# Mutating a minibinder against a DUF6152 family protein

Target, a DUF6152 family protein: MLRKFLIGSALVAGAIVSLAQPALAHHSFAMFDMKKNIKLKGTVRQFQWTNPHVFIELLVRDPSGKMVNWSIEAGAPNILTRQGWKRSIFTPGEQLEIELHPLRSGAPGGAIVSVRKADGTLING

Starting minibinder, 65 residues: PLNLADFTPEEREFLALFREYIENPGGDEDDLKRKMNAANRKVMGDDPSPAKQQKIADAMLELAQ

Backbone model:
Amino acid sequence: MLRKFLIGSALVAGAIVSLAQPALAHHSFAMFDMKKNIKLKGTVRQFQWTNPHVFIELLVRDPSGKMVNWSIEAGAPNILTRQGWKRSIFTPGEQLEIELHPLRSGAPGGAIVSVRKADGTLING
Amino acid sequence: PLNLADFTPEEREFLALFREYIENPGGDEDDLKRKMNAANRKVMGDDPSPAKQQKIADAMLELAQ
Repeated sequence: MLRKFLIGSALVAGAIVSLAQPALAHHSFAMFDMKKNIKLKGTVRQFQWTNPHVFIELLVRDPSGKMVNWSIEAGAPNILTRQGWKRSIFTPGEQLEIELHPLRSGAPGGAIVSVRKADGTLING
Repeated sequence: PLNLADFTPEEREFLALFREYIENPGGDEDDLKRKMNAANRKVMGDDPSPAKQQKIADAMLELAQ
């Protein structure tokens, strides 16, 4: 009886620790469907230059005509600055076409691939 | 609520176009988007302050509700 309790307690503690680390890493990778690319046309509501990730909040009209806010994740500010981004590269009211990997959940959002400005300028994420 | 006295003529032009865009699904969106982009460039210029950007973002959010 005593040996069965000790084994059960040790396995539970060990399993919790092991599951936490791999599950966290796998969850972050699994959030986005990296096999899908979609393109959205919309209006910048807000450009969030923040750590650890930059976000583009894009208003997109859905098939019913309703405006839906998409939260599009980009890299960290220091990475993006080396790529030529700056805090004002996108501004509220600007029209963009954004290519992204969508969230697996189907919620309005994803990981940025590229941005095309109205003048045709292409900006890679 | 928006108080138009708080906005420049250029900002008012942009916000009027944005309101039209939101309120008229299925209109000539390509033409309206071109006009909105031109108006936005007049408002923002090359290096708009964070305060100006937030002012317009807040106005857009209020209109979109």

The site combined target strands, carrying Thr43, Arg45, Gln46, Leu59, Arg61, Met67 and Gly93 to Gln95, with a target loop containing Ser88, Thr91 and Pro92. The binder's first helix laid hydrophobic side chains across the strands. Its second helix supplied a salt bridge from Glu29 to target Arg61 and joined the third in surrounding target Pro92.

All structures and binding outcomes here are computed predictions, with no measured affinities behind them. Each variant was made from the template, meaning the best design at that point, and compared with it. Below, target residues are always marked as such, and all others belong to the binder.

## 1. Lys33Gln

Lys33Gln performed about level with the template in silico and was not kept. In helix 2, Lys33 had rested against target Gln95. Glutamine preserved that contact and also reached target Lys41, which formed a salt bridge with Asp30. These additions brought no clear predicted benefit.

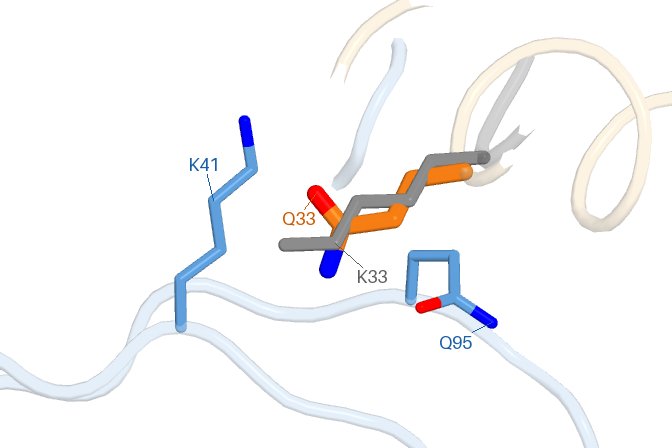
Lys33Gln beside target Lys41 and Gln95, with the old side chain gray, the new one orange and target residues blue. The close-ups each come from a single predicted structure, whose polar contacts are dashed; the text follows the consensus of the predictions, so the two can differ.

## 2. Tyr21Leu

Tyr21Leu outperformed the template in silico and replaced it. Tyrosine and leucine at this helix 1 position both made a backbone hydrogen bond to target Arg61, so the contacts did not explain the gain. The smaller aliphatic side chain may simply have fitted more comfortably.

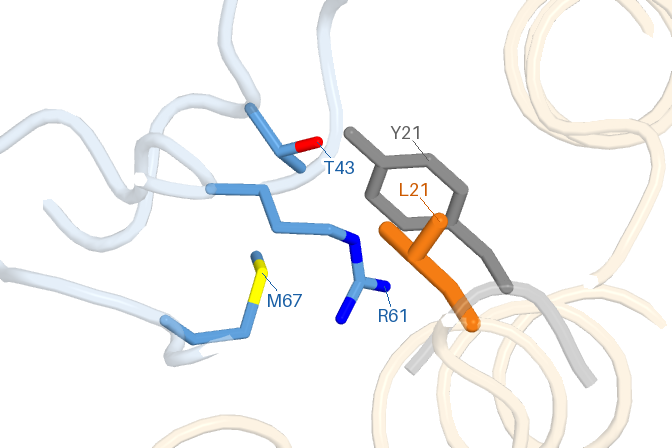
Tyr21Leu with target Thr43, Arg61 and Met67.

## 3. Asn37Ile

Asn37Ile underperformed the Leu21 template in silico by a wide margin. In that template, Asn37 of helix 2 hydrogen-bonded to the backbone of target Gln95. Isoleucine touched target Gln95 and Ala118, but its side chain could not supply that bond, a plausible cause of the decline. Asp47 also lost its hydrogen bond to target Ser88, and new packing elsewhere did not compensate.

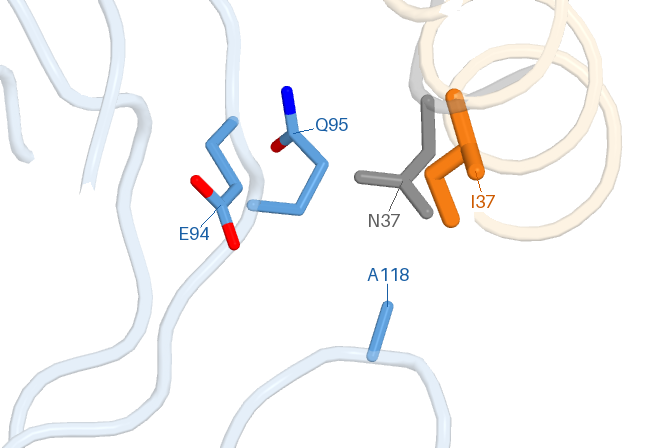
Asn37Ile with target Glu94, Gln95 and Ala118.

## 4. Asn24Gln/Glu29Gln

The pair Asn24Gln/Glu29Gln greatly underperformed in silico and was discarded. Loop residue 24, previously without a stable partner, gained a backbone hydrogen bond to target Arg61. However, Gln29 only grazed that arginine, and Pro25 lost contact with it. Glutamine has roughly glutamate's shape without its charge, so the missing salt bridge was a likely cost, although neither mutation was tested alone.

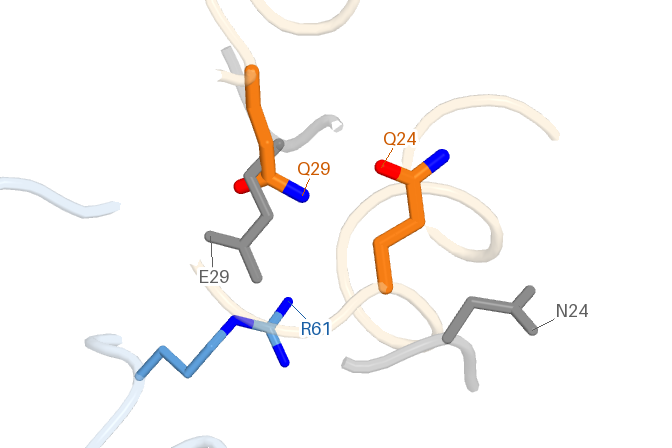
Asn24Gln/Glu29Gln around target Arg61.

## 5. Pro48Arg/Met60Glu

With Pro48Arg/Met60Glu, the binder severely underperformed the template in silico. Pro48 had met target Ser88 from a loop, while Met60 of helix 3 covered target Pro92 and Gly93. The variant could not be placed reliably, leaving its contacts unknown. Burying a carboxylate against a proline ring could be costly, but the loop mutation may also have contributed.

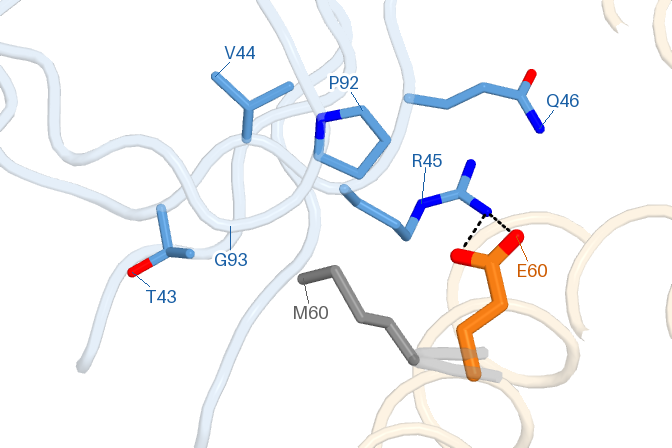
Met60Glu with target Thr43, Arg45, Pro92 and Gly93.

## 6. Ile22Arg/Gln53Arg

Ile22Arg/Gln53Arg underperformed heavily in silico, and neither mutation was retained. In helix 1, Arg22 kept isoleucine's contact with target Met67 and added a backbone hydrogen bond to target Arg61. In helix 3, Arg53 stayed against target Pro92 and bonded to the backbone of target Phe90, while Asp47 lost its bond to target Ser88. The cost of stripping water from the new charges may have outweighed the added bonds.

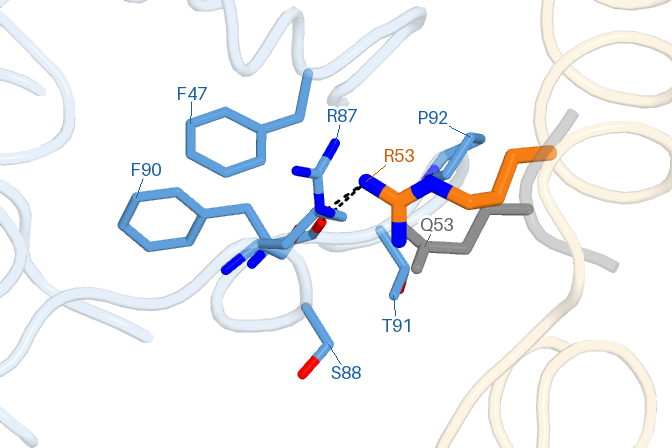
Gln53Arg with target Ser88, Phe90, Thr91 and Pro92.

## 7. Leu21Lys/Pro48Glu

In silico, Leu21Lys/Pro48Glu underperformed the template substantially. Lys21 exchanged the backbone hydrogen bond to target Arg61 for a bond to target Gln95, and Glu48 gave up the loop's contact with target Ser88. The binder shifted, losing both the Glu29 salt bridge and the bond from Asn40 to the backbone of target Pro92. That rearrangement probably mattered, though either mutation could have driven it.

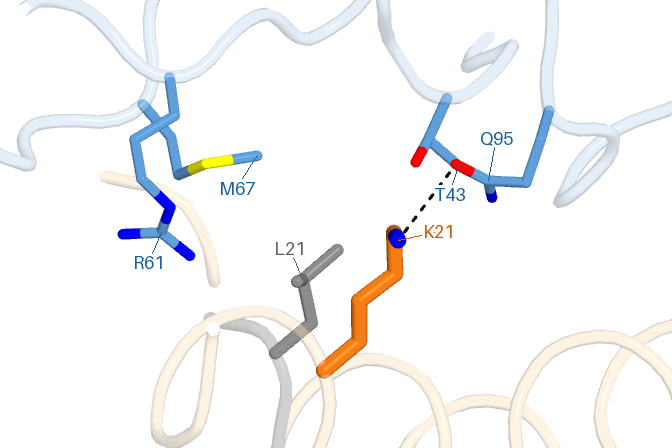
Leu21Lys with target Thr43, Arg61, Met67 and Gln95.

## 8. Glu29His/Lys33Asn

Glu29His/Lys33Asn, both in helix 2, underperformed sharply in silico. Asn33 maintained lysine's contact with target Gln95, but His29 scarcely reached target Arg61. A mostly neutral histidine is a poor substitute for a carboxylate beside arginine. Since position 33 had tolerated glutamine, the lost salt bridge seemed the likelier cause.

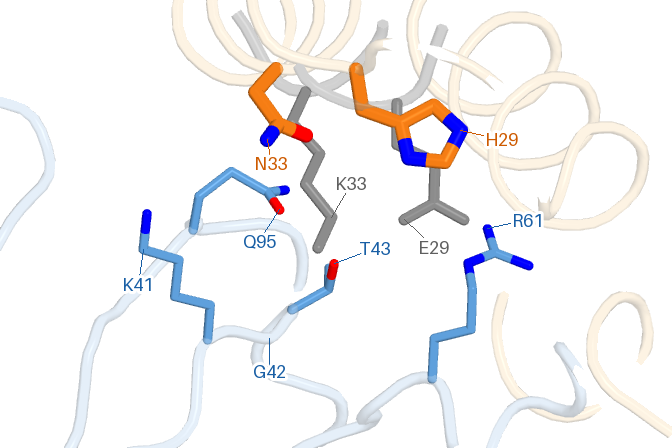
Glu29His/Lys33Asn with target Lys41, Arg61 and Gln95.

## 9. Glu29Asp/Met60Asp

The Glu29Asp/Met60Asp variant underperformed drastically in silico. No dependable binding arrangement emerged, so any explanation rested on the template's contacts. Aspartate at 29 kept the charge but shortened the reach toward target Arg61. At 60, it put a charge where methionine had covered target Pro92 and Gly93. Either change could have undermined the interface.

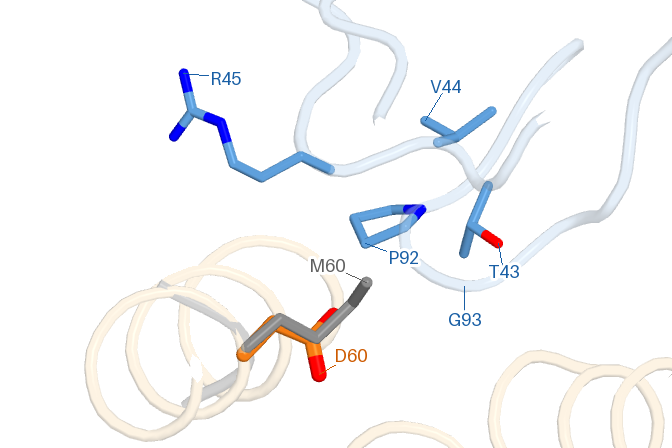
Met60Asp, with the variant laid onto the template's pose, beside target Arg45, Pro92 and Gly93.

## 10. Glu29Thr/Pro48Asp

Glu29Thr/Pro48Asp underperformed in silico, leaving the template unchanged. Thr29 no longer engaged target Arg61, and Asp48 only brushed target Ser88 and Thr91, where proline had sat against the serine. Neighboring Asp28 took up a salt bridge to target Arg61. That substitute might explain why the decline was milder than in the other variants that replaced Glu29.

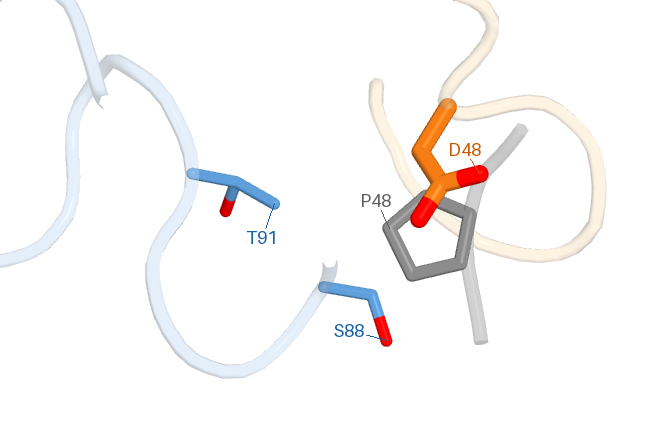
Pro48Asp with target Ser88 and Thr91.

## 11. Phe14Tyr/Asn37Tyr

Introducing Phe14Tyr/Asn37Tyr made the binder underperform by a large margin in silico. Tyr14 in helix 1 retained phenylalanine's packing against target Gly93 and added a hydrogen bond to its backbone. Tyr37 abandoned target Gln95 for target Ala118, while Ile22 and Asp47 lost their respective contacts with target Met67 and Ser88. As with isoleucine, a bulkier residue at 37 appeared to sacrifice a useful backbone bond, although Tyr14's share remained unresolved.

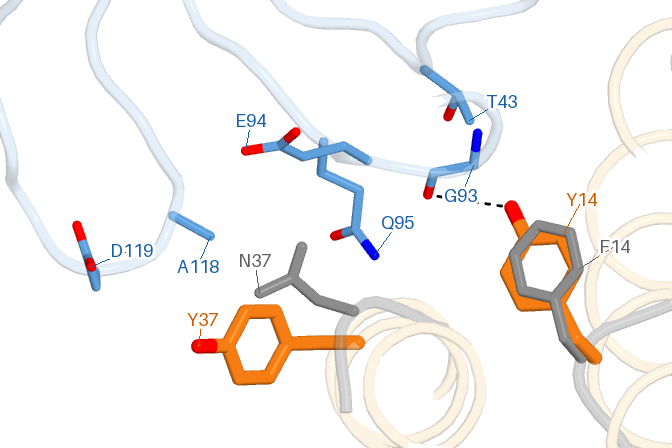
Phe14Tyr/Asn37Tyr with target Gly93, Gln95 and Ala118.

## 12. Lys33Met

Lys33Met roughly matched the template in silico and was not carried forward. Methionine kept the contact with target Gln95 and extended to target Lys41 and Gly42. Asp30 again paired with target Lys41, while Leu61 lost contact with target Arg45. Together with the glutamine result, this suggested that position 33 did not need a positive charge.

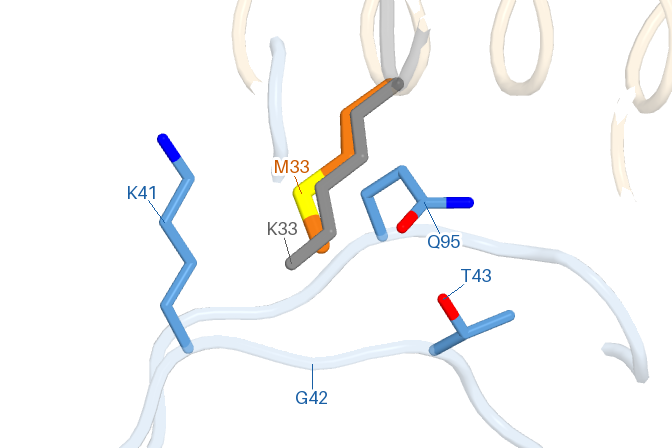
Lys33Met with target Lys41, Gly42 and Gln95.

## 13. Asn37Trp/Ala57Ser

Asn37Trp/Ala57Ser strongly underperformed the template in silico. Tryptophan lay against target Ala118 and lost asparagine's bond to the backbone of target Gln95. In helix 3, Ser57 stayed on target Pro92 but traded packing against target Gln46 for a hydrogen bond to the backbone of target Arg45. The recurring pattern implicated position 37 without clearing the serine.

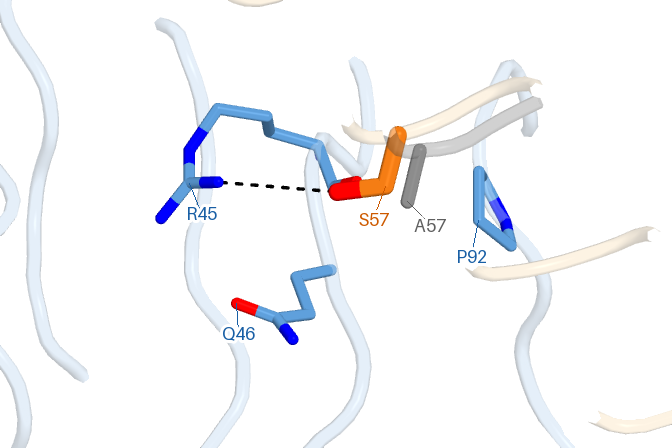
Ala57Ser with target Arg45, Gln46 and Pro92.

## 14. Met44Leu/Gln54Leu

The combination Met44Leu/Gln54Leu underperformed badly in silico. Met44 in helix 2 had spanned target Thr91 and Pro92, whereas the shorter, branched leucine reached only the threonine. Leu54 in helix 3 could not reproduce glutamine's hydrogen bond to target Gln46, and Asn40 lost contact with target Gly93. Reduced packing and the missing polar partner may both have counted.

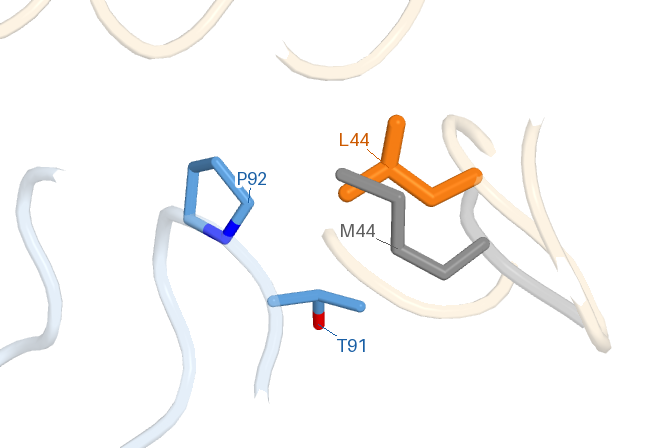
Met44Leu with target Thr91 and Pro92.

## 15. Asn40Arg/Met60Phe

Asn40Arg/Met60Phe outperformed in silico, and both mutations joined Leu21 in the template. In helix 2, Arg40 preserved the hydrogen bond to target Thr91 and the contact with target Gly93, lost the bond to the backbone of target Pro92, and reached target Glu94. Phe60 still covered target Pro92 and Gly93 and also met target Arg45, while Leu21 gained packing against target Thr43 and Met67. A positive charge near glutamate and a broad ring over proline were both plausible benefits, but their effects were not separated.

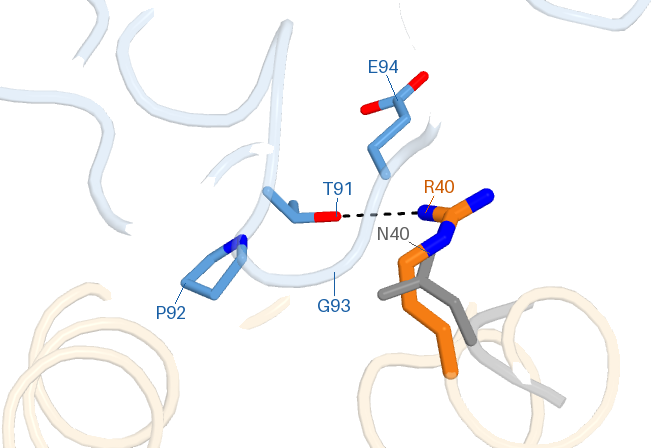
Asn40Arg with target Thr91, Pro92, Gly93 and Glu94.

## 16. Asn37Asp

Asn37Asp was about even with the new template in silico, so asparagine stayed. Neither residue held a persistent target contact in this background. The tolerance could have reflected aspartate's similar size, or the fact that the bond to target Gln95 was already absent.

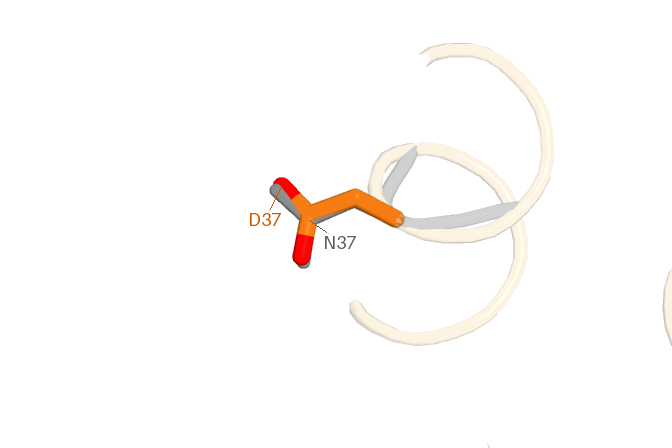
Asn37Asp, with the old binder laid onto the new pose and no target residue close enough to draw.

## 17. Leu21Ser/Leu61Asp

Leu21Ser/Leu61Asp underperformed in silico and was set aside. Ser21 kept the backbone hydrogen bond to target Arg61 but lost leucine's packing against target Thr43 and Met67. In helix 3, Asp61 replaced packing against target Arg45 with a salt bridge. The new charge pair apparently did not make up for the hydrophobic contact removed.

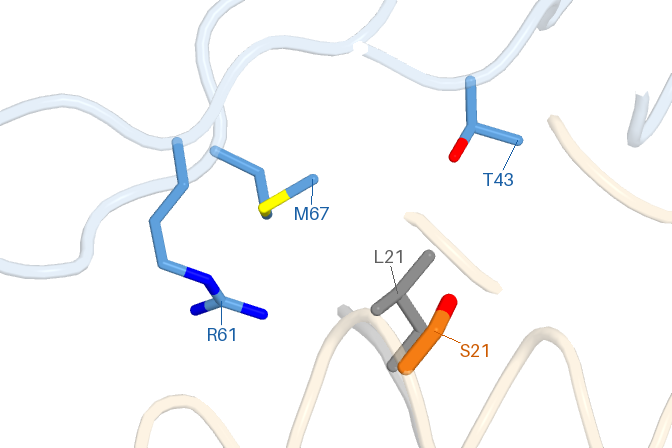
Leu21Ser with target Thr43, Arg61 and Met67.

## 18. Phe14Leu/Met36Ile

Phe14Leu/Met36Ile outperformed the template in silico and was adopted. Leu14 relinquished phenylalanine's contact with target Gly93, while Ile36 in helix 2 settled against that glycine, which methionine had only skimmed. Arg40 gained packing against target Pro92, and Gln53 against target Thr91, although Pro25 and Pro48 lost contacts with target Gly65 and Thr91, respectively. The pair may have seated the helices better around this patch, but neither mutation could be credited alone.

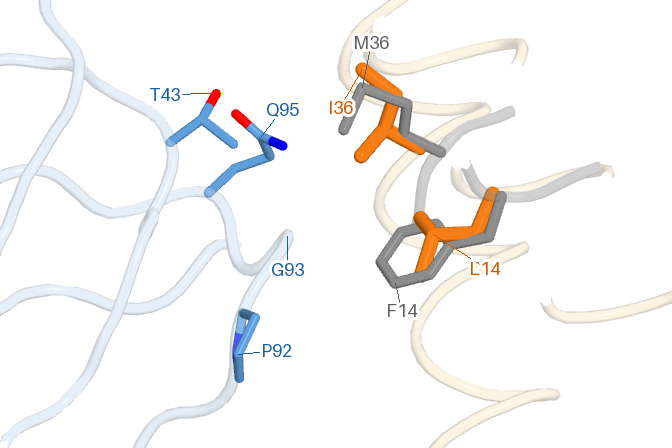
Phe14Leu/Met36Ile with target Thr43, Pro92, Gly93 and Gln95.

## The final design and the target's preferences

The best design carried Phe14Leu/Tyr21Leu/Met36Ile/Asn40Arg/Met60Phe. It far outperformed the starting binder in silico, and its interface was predicted with confidence.

Final sequence: PLNLADFTPEERELLALFRELIENPGGDEDDLKRKINAARRKVMGDDPSPAKQQKIADAFLELAQ

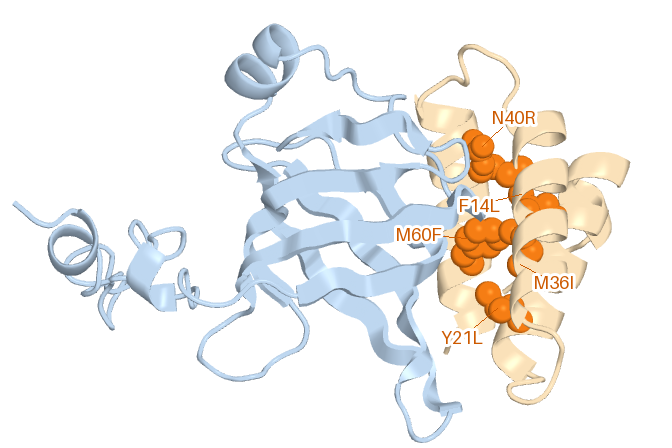
The final complex, with the target pale blue, the binder pale orange and side chains that differ from the start as orange spheres.

The predictions favored a largely hydrophobic cover over target Pro92 and Gly93, supplied by Ile36, Met44, Ile56 and Phe60. Proline offers a nonpolar ring and glycine lets side chains approach the backbone, which probably suited such packing. Polar partners bordered this patch: Arg40 hydrogen-bonded to target Thr91 and, in the final model, formed a salt bridge with target Glu94, while Gln54 bonded to target Gln46.

Across the strands, the favored designs placed hydrophobic Phe18, Leu21 and Ile22 over target Thr43, Leu59 and Met67, and kept Glu29 paired with target Arg61. Leucine at 21 was the only improvement isolated by a single mutation. Position 37 did best with a small polar side chain, whereas position 33 accepted lysine, glutamine or methionine.

The predictions argued against bulky or hydrophobic residues at 37. With the caution due to paired mutations, they also disfavored acids at 60, positive charges at 21 or 22, charged replacements for Pro48, and any tested departure from Glu29. Extra hydrogen bonds often appeared in variants that underperformed, so the computed results favored preserving the hydrophobic cover and its bordering charge pairs over simply adding polar contacts.